# Antibody substitutions against a Marinobacter GGDEF domain

The target is a GGDEF domain-containing protein from Marinobacter.

Target sequence: MSVIAIDFDHFKAVNDTHGHNVGDPVLVEVASVFRQFSRDRDLVARFGGEEFVILLPGADLAEAFGCAERIRNAVEAMIIDGGDGLAVQVTVSVGVAEVNPLLESVEGAVKRADRSLYEAKAGGRNRVCGYDVPAGKALPT

Starting antibody Fv, numbered sequentially along each chain: VH: QVQLVQSGAEVKKPGSSVKVSCKASGGSFIDSINSWVRQAPGQGLEWMGGIFPFTGNTNYAQKFQGRVTITADESTSTAYMELSSLRSEDTAVYYCARIEYKELPLGFWGQGTLVTVSS VL: DIQMTQSPSSLSASVGDRVTITCRASQSIYDDLNWYQQKPGKAPKLLIYAADNLESGVPSRFSGSGSGTDFTLTISSLQPEDFATYYCQQDDGQPLTFGQGTKVEIK

Backbone model:
């Protein structure tokens, strides 16, 4: 089991510049990419206006990272029709974590993926950061 | 309540290395990004790099790439910045600064460490 | 790298004056702009983050505004303790970069 946490980069600026009539369709089109790169066993959930989580049953960290990079690249390559000749581009920042069922719940892994998402944002956005728990190390609470 | 205490001033010869420590108390060391910023005498502020102890990942400004190494020791809540191949233009006050989890600004700063590079 | 340019480099003002410092980024940094105050021999202190958010414990006479490339720090009524150097800094991308500073001096 792995977790992918996703946040849109500077999405507030899309809404402030172009209005929700542009921002809402942009969000919908980009979210369809999250489902396109997901398997039928995966769970795509929205946690806020521009925050998403993907649960990947049976995926290890490397598989989750690969999935996250494919999503990030696809979103970066999108040119979204905002209407009236307007082209909109957005990027996403992504954090990934593998659940360790001996040490934590799924909620704990979501928190770790959120920390890696934060690292991606603090590091300049439009990137994937992963968390790997070394053997024998206690998980942070 | 967050406090960052740095190691004392150092005088170094050109070509040597310096390692400055930054001991944290308060807050969560593992969840906070430790960054390093220097200030040459009478000059502005220059970001050098940082480490996120939770992942162990580092980022360095290209100017310092290959000369700077930033590490973290979770057991002592201490971060380190090592600068090698020192020159006279590396004479500066070196600050550690902390970015708290979920924040982006440099919210907490150490007292600074003067490193003087002279023959 | 994102270049940050402050104006003016220095200014002289009297207690009670309204002071305005500007900062310009070489590209859009959205609202990813922070302001710091530094007194001689001391570490910088965060005043404003995300362009217009006042840090806890900072007096309300400090305010920030702007987005994109042009930003402003305003001190509505200068106090004796406000004579310092002020820096803007962007955190939109790495490397993190600072403006060259604005020294506010007693007139």
């Amino acid at each position: 089991m792995s977790v992918i946490a996703i946040d849109f980069d500077h999405f507030k600026a899309v809404n402030d510049t172009h209005g929700h009539n542009v921002g809402d369709p942009v969000l919908v089109e980009v979210a369809s990419v999250f489902r396109q790169f997901s398997r039928d066993r995966d769970l795509v959930a929205r946690f806020g206006g521009e925050e998403f989580v993907i649960l990947l049953p049976g995926a290890d960290l490397a598989e989750a990272f690969g999935c996250a990079e494919r999503i990030r690249n696809a979103v970066e390559a999108m040119i979204i029709d905002g209407g009236d000749g307007l082209a909109v581009q957005v990027t996403v920042s992504v954090g990934v974590a593998e659940v360790n069922p001996l040490l934590e719940s799924v909620e704990g892994a979501v928190k770790r993926a959120d920390r890696s998402l934060y690292e991606a944002k603090a590091g300049g956005r439009n990137r994937v950061c992963g968390y790997d728990v070394p053997a024998g190390k206690a998980l942070p609470t | 309540q967050v406090q960052l205490v740095q190691s004392g001033a150092e005088v170094k010869k050109p070509g040597s290395s310096v390692k400055v420590s930054c001991k944290a108390s308060g807050g969560s060391f593992i969840d906070s990004i430790n960054s390093w910023v220097r200030q040459a005498p009478g000059q502005g502020l220059e970001w050098m790099g940082g480490i996120f102890p939770f992942t162990g990942n580092t980022n360095y400004a290209q100017k310092f790439q290959g000369r700077v190494t930033i590490t973290a020791d979770e057991s002592t809540s201490t971060a380190y910045m090592e600068l090698s191949s020192l020159r006279s233009e590396d004479t500066a006050v070196y600050y550690c600064a902390r970015i708290e989890y979920k924040e982006l600004p440099l919210g907490f700063w150490g007292q600074g460490t003067l490193v003087t590079v002279s023959s | 790298d994102i270049q940050m340019t402050q104006s003016p480099s220095s200014l002289s003002a009297s207690v009670g004056d309204r002071v305005t410092i500007t900062c310009r980024a070489s590209q859009s940094i959205y609202d990813d702009l922070n302001w710091y105050q530094q007194k001689p021999g001391k570490a910088p202190k965060l005043l404003i983050y995300a362009a217009d958010n006042l840090e806890s414990g900072v007096p309300s006479r400090f305010s920030g505004s702007g987005s994109g490339t042009d930003f402003t720090l305003t001190i509505s009524s200068l106090q004796p303790e406000d004579f310092a150097t002020y820096y803007c800094q962007q955190d939109d991308g790495q490397p993190l970069t600072f403006g060259q500073g604005t020294k506010v001096e007693i007139k």

All structures and binding effects here are computational predictions, not experimental measurements.

## 1. Light D32Q

Light D32Q is flagged as a gain in predicted affinity over the starting design. In CDR-L1, light Asp32 hydrogen-bonds to target His10 and forms a salt bridge with target Arg125, both loop residues. Glutamine lies against both and hydrogen-bonds to the arginine.

Light Asp92 also pairs with Arg125, so a second carboxylate may be worth less than a longer, neutral side chain that fits the surface. This mutant becomes the reference, the design on which the next substitutions are made and judged.

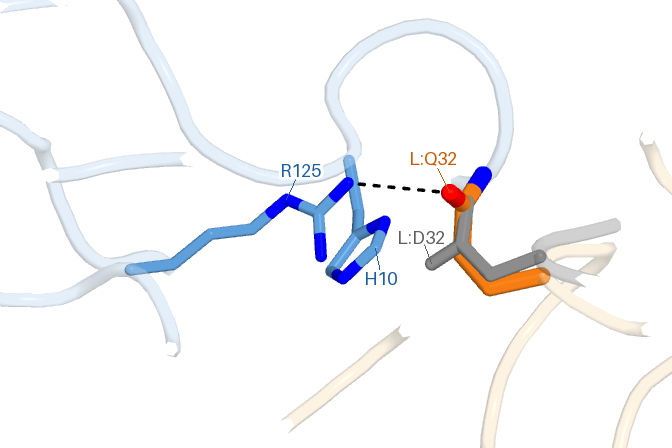
Light D32Q with target His10 and Arg125, showing the old side chain in gray, the new one in orange and target residues in blue. The close-ups each come from a single predicted structure, whose polar contacts are dashed; some don't hold up in repeat predictions, and the text doesn't count them.

## 2. Light Y30S

Carrying light Y30S, the antibody is predicted to be a weaker binder than the reference. Light Tyr30, also in CDR-L1, covers target His10 and the helical Ala13, whereas serine reaches only His10. The smaller covered area probably explains the loss, which a contact gained between heavy Ile30 and target Pro140 does not offset. Tyrosine stays.

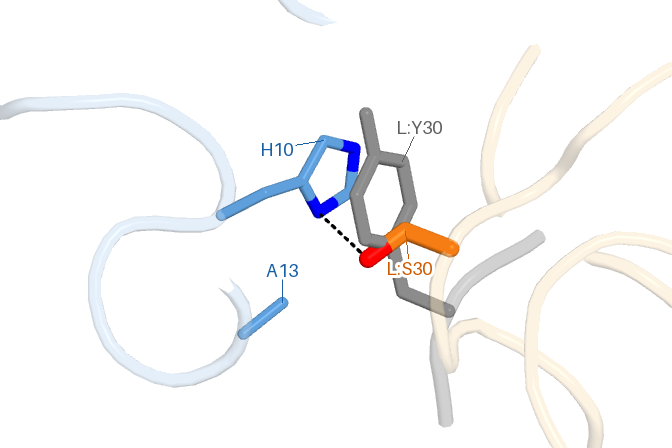
Light Y30S with target His10 and Ala13.

## 3. Light Y30F

If light Y30F is made, the antibody is expected to bind about as well as the reference. Phenylalanine keeps the contacts with target His10 and Ala13, and heavy Ile30 again meets target Pro140. Serine retains a hydroxyl without a ring, and phenylalanine a ring without a hydroxyl, so the comparison suggests that the ring is the useful part. The reference is unchanged.

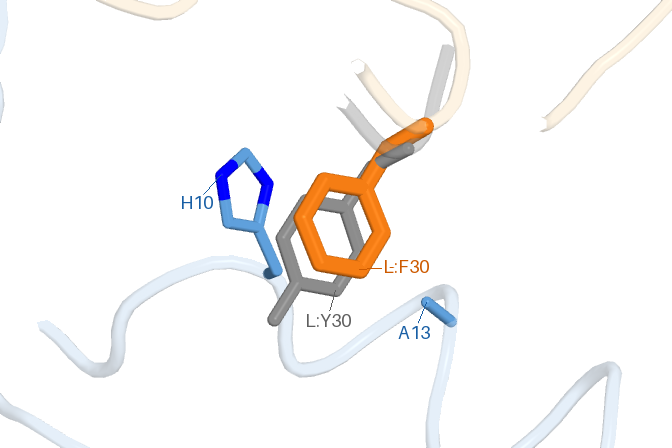
Light Y30F with target His10 and Ala13.

## 4. Heavy T55S

On a first look, heavy T55S helps predicted binding. In CDR-H2, heavy Thr55 hydrogen-bonds to target Glu119 on a helix and presses against both that residue and target Tyr131 on a strand. Serine keeps the hydrogen bond and the Tyr131 contact but no longer presses on Glu119.

Removing the methyl group may let the hydroxyl sit more comfortably beside the carboxylate. Heavy Ile30 also gains the target Pro140 contact, but that appears in the previous two mutants without any benefit. Heavy T55S joins light D32Q in the reference.

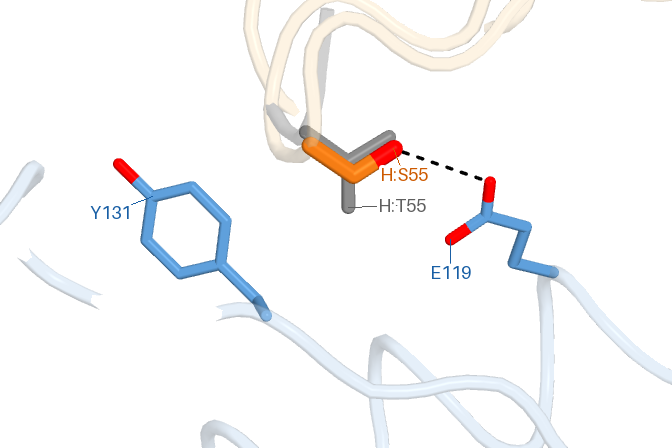
Heavy T55S with target Glu119 and Tyr131.

## 5. Heavy K102G

The antibody bearing heavy K102G is predicted to engage the target about as tightly as the reference does. This CDR-H3 lysine forms a salt bridge with the helical target Asp114, while glycine only grazes target Tyr118. Salt bridges can be worth little, because both charges must shed water and a flexible side chain must settle into place, and that may apply here. The substitution is not adopted at this step.

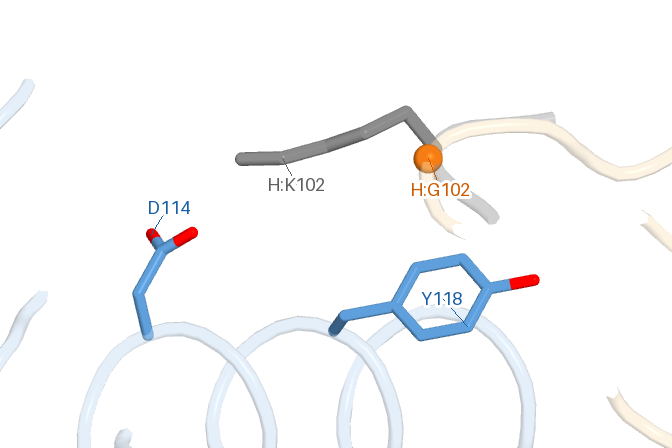
Heavy K102G with target Asp114 and Tyr118.

## 6. Light Y30F

With light Y30F in place, now alongside heavy Ser55, predicted binding is about the same as for the reference. The ring still covers target His10 and Ala13. Light Gln94 gains a hydrogen bond to the backbone of target Ala122, with no evident reward. The tyrosine hydroxyl again looks dispensable, but removing it offers no advantage, so the reference stands.

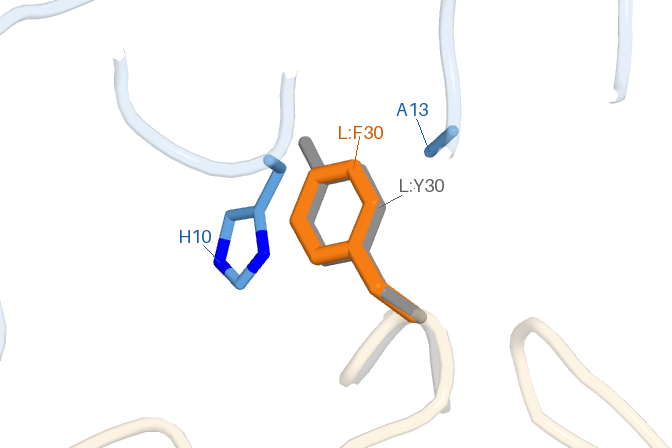
Light Y30F with target His10 and Ala13.

## 7. Heavy F54G + heavy N57R + heavy E103Q + light D91T

Heavy F54G + heavy N57R + heavy E103Q + light D91T is flagged as a large loss in predicted affinity. The mutant cannot be placed reliably on the target, so only the old contacts can guide us.

In CDR-H2, heavy Phe54 nestles among target Arg112, Arg115, Tyr131 and Pro140, and heavy Asn57 hydrogen-bonds to target Glu119. Heavy Glu103 in CDR-H3 makes a backbone hydrogen bond with target Tyr118, while light Asp91 in CDR-L3 only brushes target Arg125. Stripping out the phenyl ring is a plausible cause, but four simultaneous substitutions cannot be separated. None is kept.

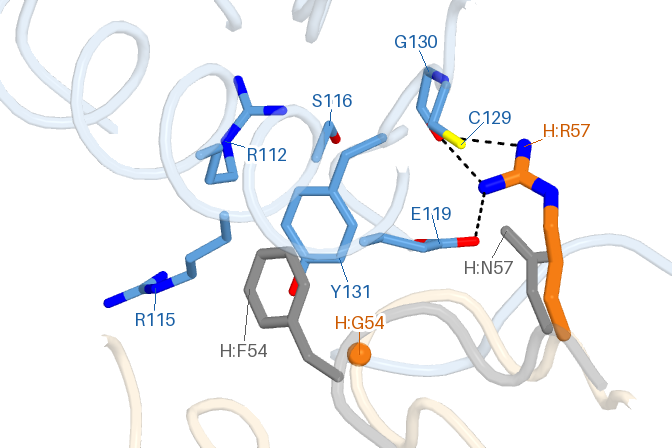
Heavy F54G + heavy N57R with target Arg112, Arg115, Ser116, Glu119, Cys129, Gly130 and Tyr131.

## 8. Heavy I33V

Carrying heavy I33V, the antibody is computed to be a weaker binder than the reference. Both side chains at this CDR-H1 position rest against target Tyr118, and heavy Phe52 even gains a contact with target Ala122, so the contacts alone do not explain the result. Valine is one carbon shorter and may fill the space beside the ring less snugly. Isoleucine stays.

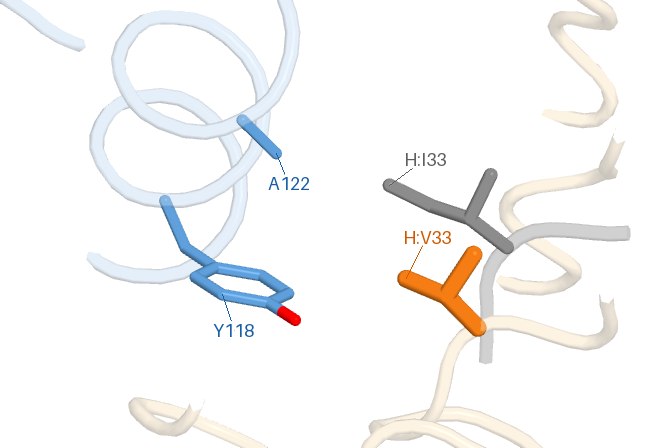
Heavy I33V with target Tyr118 and Ala122.

## 9. Light Y30S

If light Y30S is made on the current reference, the antibody is expected to bind less well. As before, serine keeps target His10 and loses target Ala13. The same result in two backgrounds strengthens the inference that this site needs the reach of a ring, and tyrosine is retained.

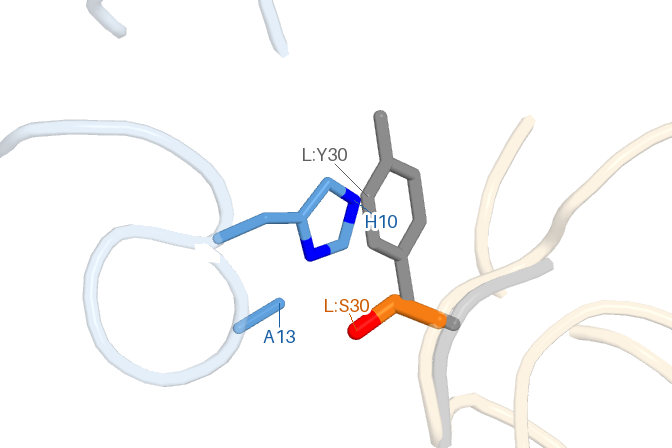
Light Y30S with target His10 and Ala13.

## 10. Heavy Y101S

On a first look, heavy Y101S hurts predicted binding. Heavy Tyr101 in CDR-H3 hydrogen-bonds to target Asp114 and lies against target Arg115 and Tyr118, along one helix. Serine makes no lasting contact with the target.

The backbone hydrogen bonds linking heavy Glu100 and Glu103 to target Tyr118 also vanish, suggesting that the tyrosine holds its whole loop in position. Light Gln94 gains a hydrogen bond to the target Ala122 backbone, which does not compensate. The substitution is dropped.

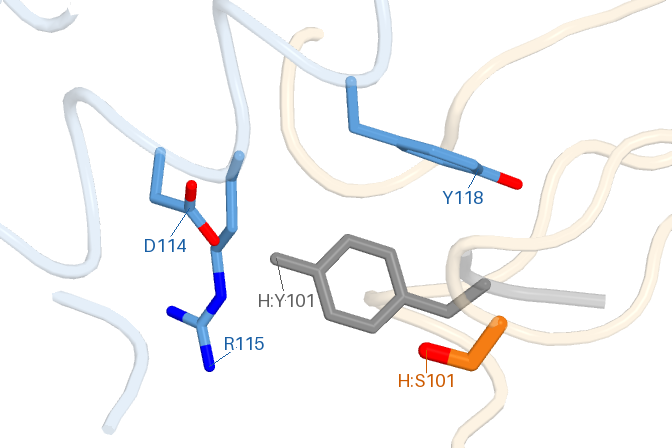
Heavy Y101S with target Asp114, Arg115 and Tyr118.

## 11. Heavy N34S

The antibody bearing heavy N34S is modelled as engaging the target about as tightly as the reference does. Neither asparagine nor serine at this CDR-H1 position makes a persistent target contact, which probably explains the indifference. The reference keeps asparagine.

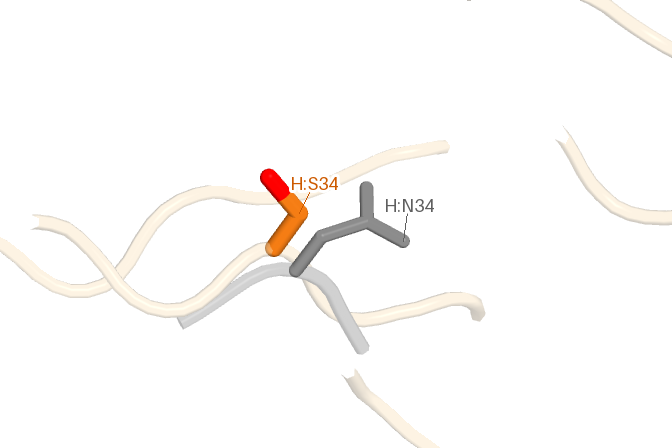
Heavy N34S, with no target residue near enough to be drawn.

## 12. Heavy I30R + heavy F52Y + heavy K102G + light Q94L

With heavy I30R + heavy F52Y + heavy K102G + light Q94L in place, the antibody is predicted to bind better than the reference. In CDR-H1, heavy Arg30 gives up isoleucine's contact with target Pro140 and sits near target Lys137, a like charge. In CDR-H2, heavy Tyr52 keeps phenylalanine's contacts with target Tyr118 and Glu119 but loses target Arg115. Heavy Gly102 again forfeits the salt bridge to target Asp114, and light Leu94 in CDR-L3 lies against target Gly123, as glutamine does.

These contacts do not account for the gain. Leucine may suit the exposed surface at Gly123, but no substitution can take the credit, and the only one tested alone, heavy K102G, looks neutral. All four enter the reference.

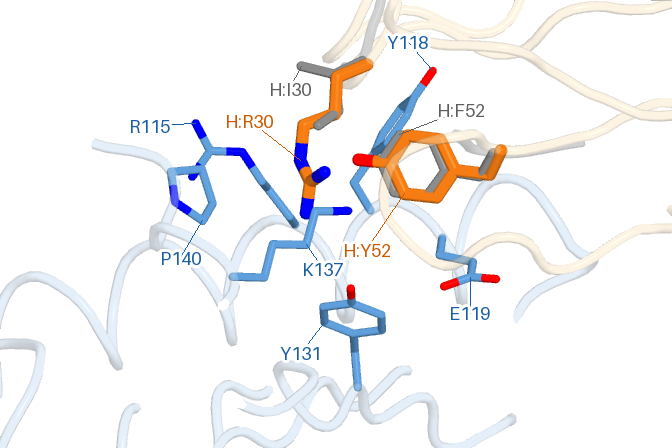
Heavy F52Y + heavy I30R with target Arg115, Tyr118, Glu119, Tyr131, Lys137 and Pro140.

## 13. Heavy F54P + heavy S55A + heavy Y101L + light Y30F

Heavy F54P + heavy S55A + heavy Y101L + light Y30F is flagged as a large loss in predicted affinity. No dependable binding geometry emerges.

Proline removes the ring that spans target Arg112, Arg115, Tyr131 and Pro140, and may distort CDR-H2. Alanine lacks serine's hydroxyl for target Glu119, and leucine lacks tyrosine's for target Asp114. Light Y30F is tolerated alone, so suspicion falls on the heavy-chain substitutions as a group. The reference is unchanged.

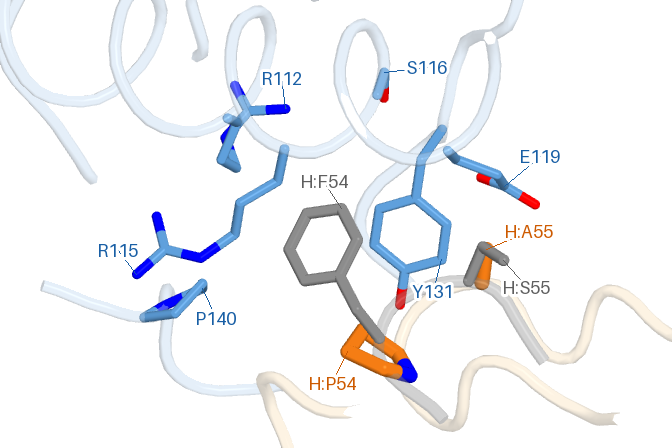
Heavy F54P + heavy S55A, laid onto the earlier design's pose, with target Arg112, Arg115, Ser116, Glu119, Tyr131 and Pro140.

## 14. Heavy D31W + heavy N57Y + light Y30Q + light Q32D

Carrying heavy D31W + heavy N57Y + light Y30Q + light Q32D, the antibody is predicted to be a far weaker binder than the reference. Its position on the target is too uncertain to assign contacts.

Tryptophan cannot reproduce the salt bridge from heavy Asp31 in CDR-H1 to target Arg115, and tyrosine is much bulkier than the asparagine that bonds to target Glu119. The light chain loses its ring over target His10 and Ala13 and reverses the favorable D32Q substitution. Any of these could contribute, and none is kept.

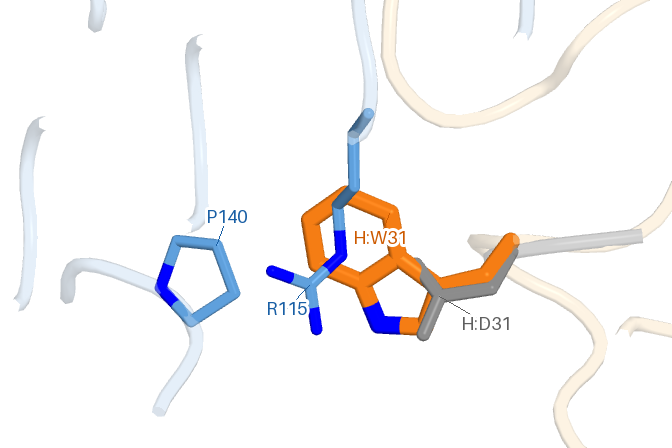
Heavy D31W, laid onto the earlier design's pose, with target Arg115 and Pro140.

## 15. Heavy Y52F + heavy F54R + light Y30D + light D91E

If heavy Y52F + heavy F54R + light Y30D + light D91E is made, the antibody is expected to bind far worse. Again, there is no trustworthy model of the complex.

Heavy Arg54 would bring a positive charge toward target Arg112 and Arg115, and light Asp30 lacks the ring that covers target His10 and Ala13. These seem likelier causes than restoring phenylalanine beside target Tyr118 or lengthening the acid near target Arg125, though none is isolated here. The reference stands.

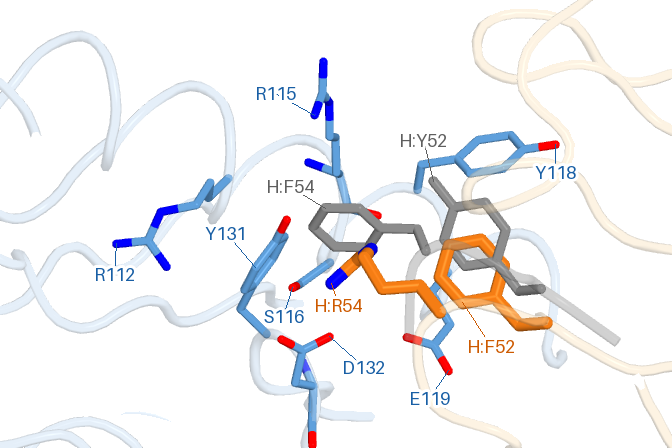
Heavy F54R + heavy Y52F with target Arg112, Arg115, Ser116, Tyr118, Glu119, Tyr131 and Asp132.

## The best design

Mutant 12 is the best overall, with a confidently modelled interface and far better predicted binding than the start. It carries heavy I30R + heavy F52Y + heavy T55S + heavy K102G + light D32Q + light Q94L. Its model also shows a salt bridge from heavy Glu74, in the framework, to target Lys137.

Final sequence: VH: QVQLVQSGAEVKKPGSSVKVSCKASGGSFRDSINSWVRQAPGQGLEWMGGIYPFSGNTNYAQKFQGRVTITADESTSTAYMELSSLRSEDTAVYYCARIEYGELPLGFWGQGTLVTVSS VL: DIQMTQSPSSLSASVGDRVTITCRASQSIYDQLNWYQQKPGKAPKLLIYAADNLESGVPSRFSGSGSGTDFTLTISSLQPEDFATYYCQQDDGLPLTFGQGTKVEIK

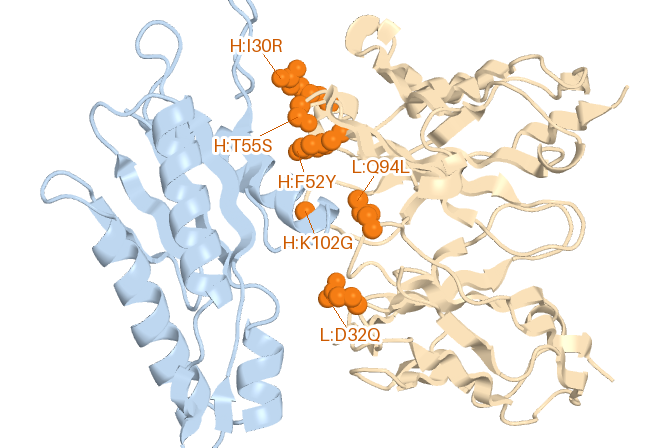
The final complex, with the target in pale blue, the antibody in pale orange and side chains that differ from the start as orange spheres.

## What this target wants

Along the target helix bearing Asp114, Arg115, Tyr118 and Glu119, the predictions favor tyrosine at heavy 101, isoleucine over valine at heavy 33, and serine over threonine at heavy 55. The lysine at heavy 102 appears dispensable. The models also support a ring at heavy 52, an acid at heavy 31, a compact hydrogen-bonding residue at heavy 57 and phenylalanine at heavy 54, although these positions are never tested alone.

Around target His10, Ala13 and Arg125, the predictions favor tyrosine or phenylalanine at light 30 and neutral glutamine at light 32, with light Asp92 supplying the salt bridge.

They disfavor shrinking the side chains at light 30, heavy 33 and heavy 101, and replacing several contact residues at once when a well-seated ring is among them. Every mutant lacking heavy Phe54 has far worse predicted binding, so that ring is best left in place.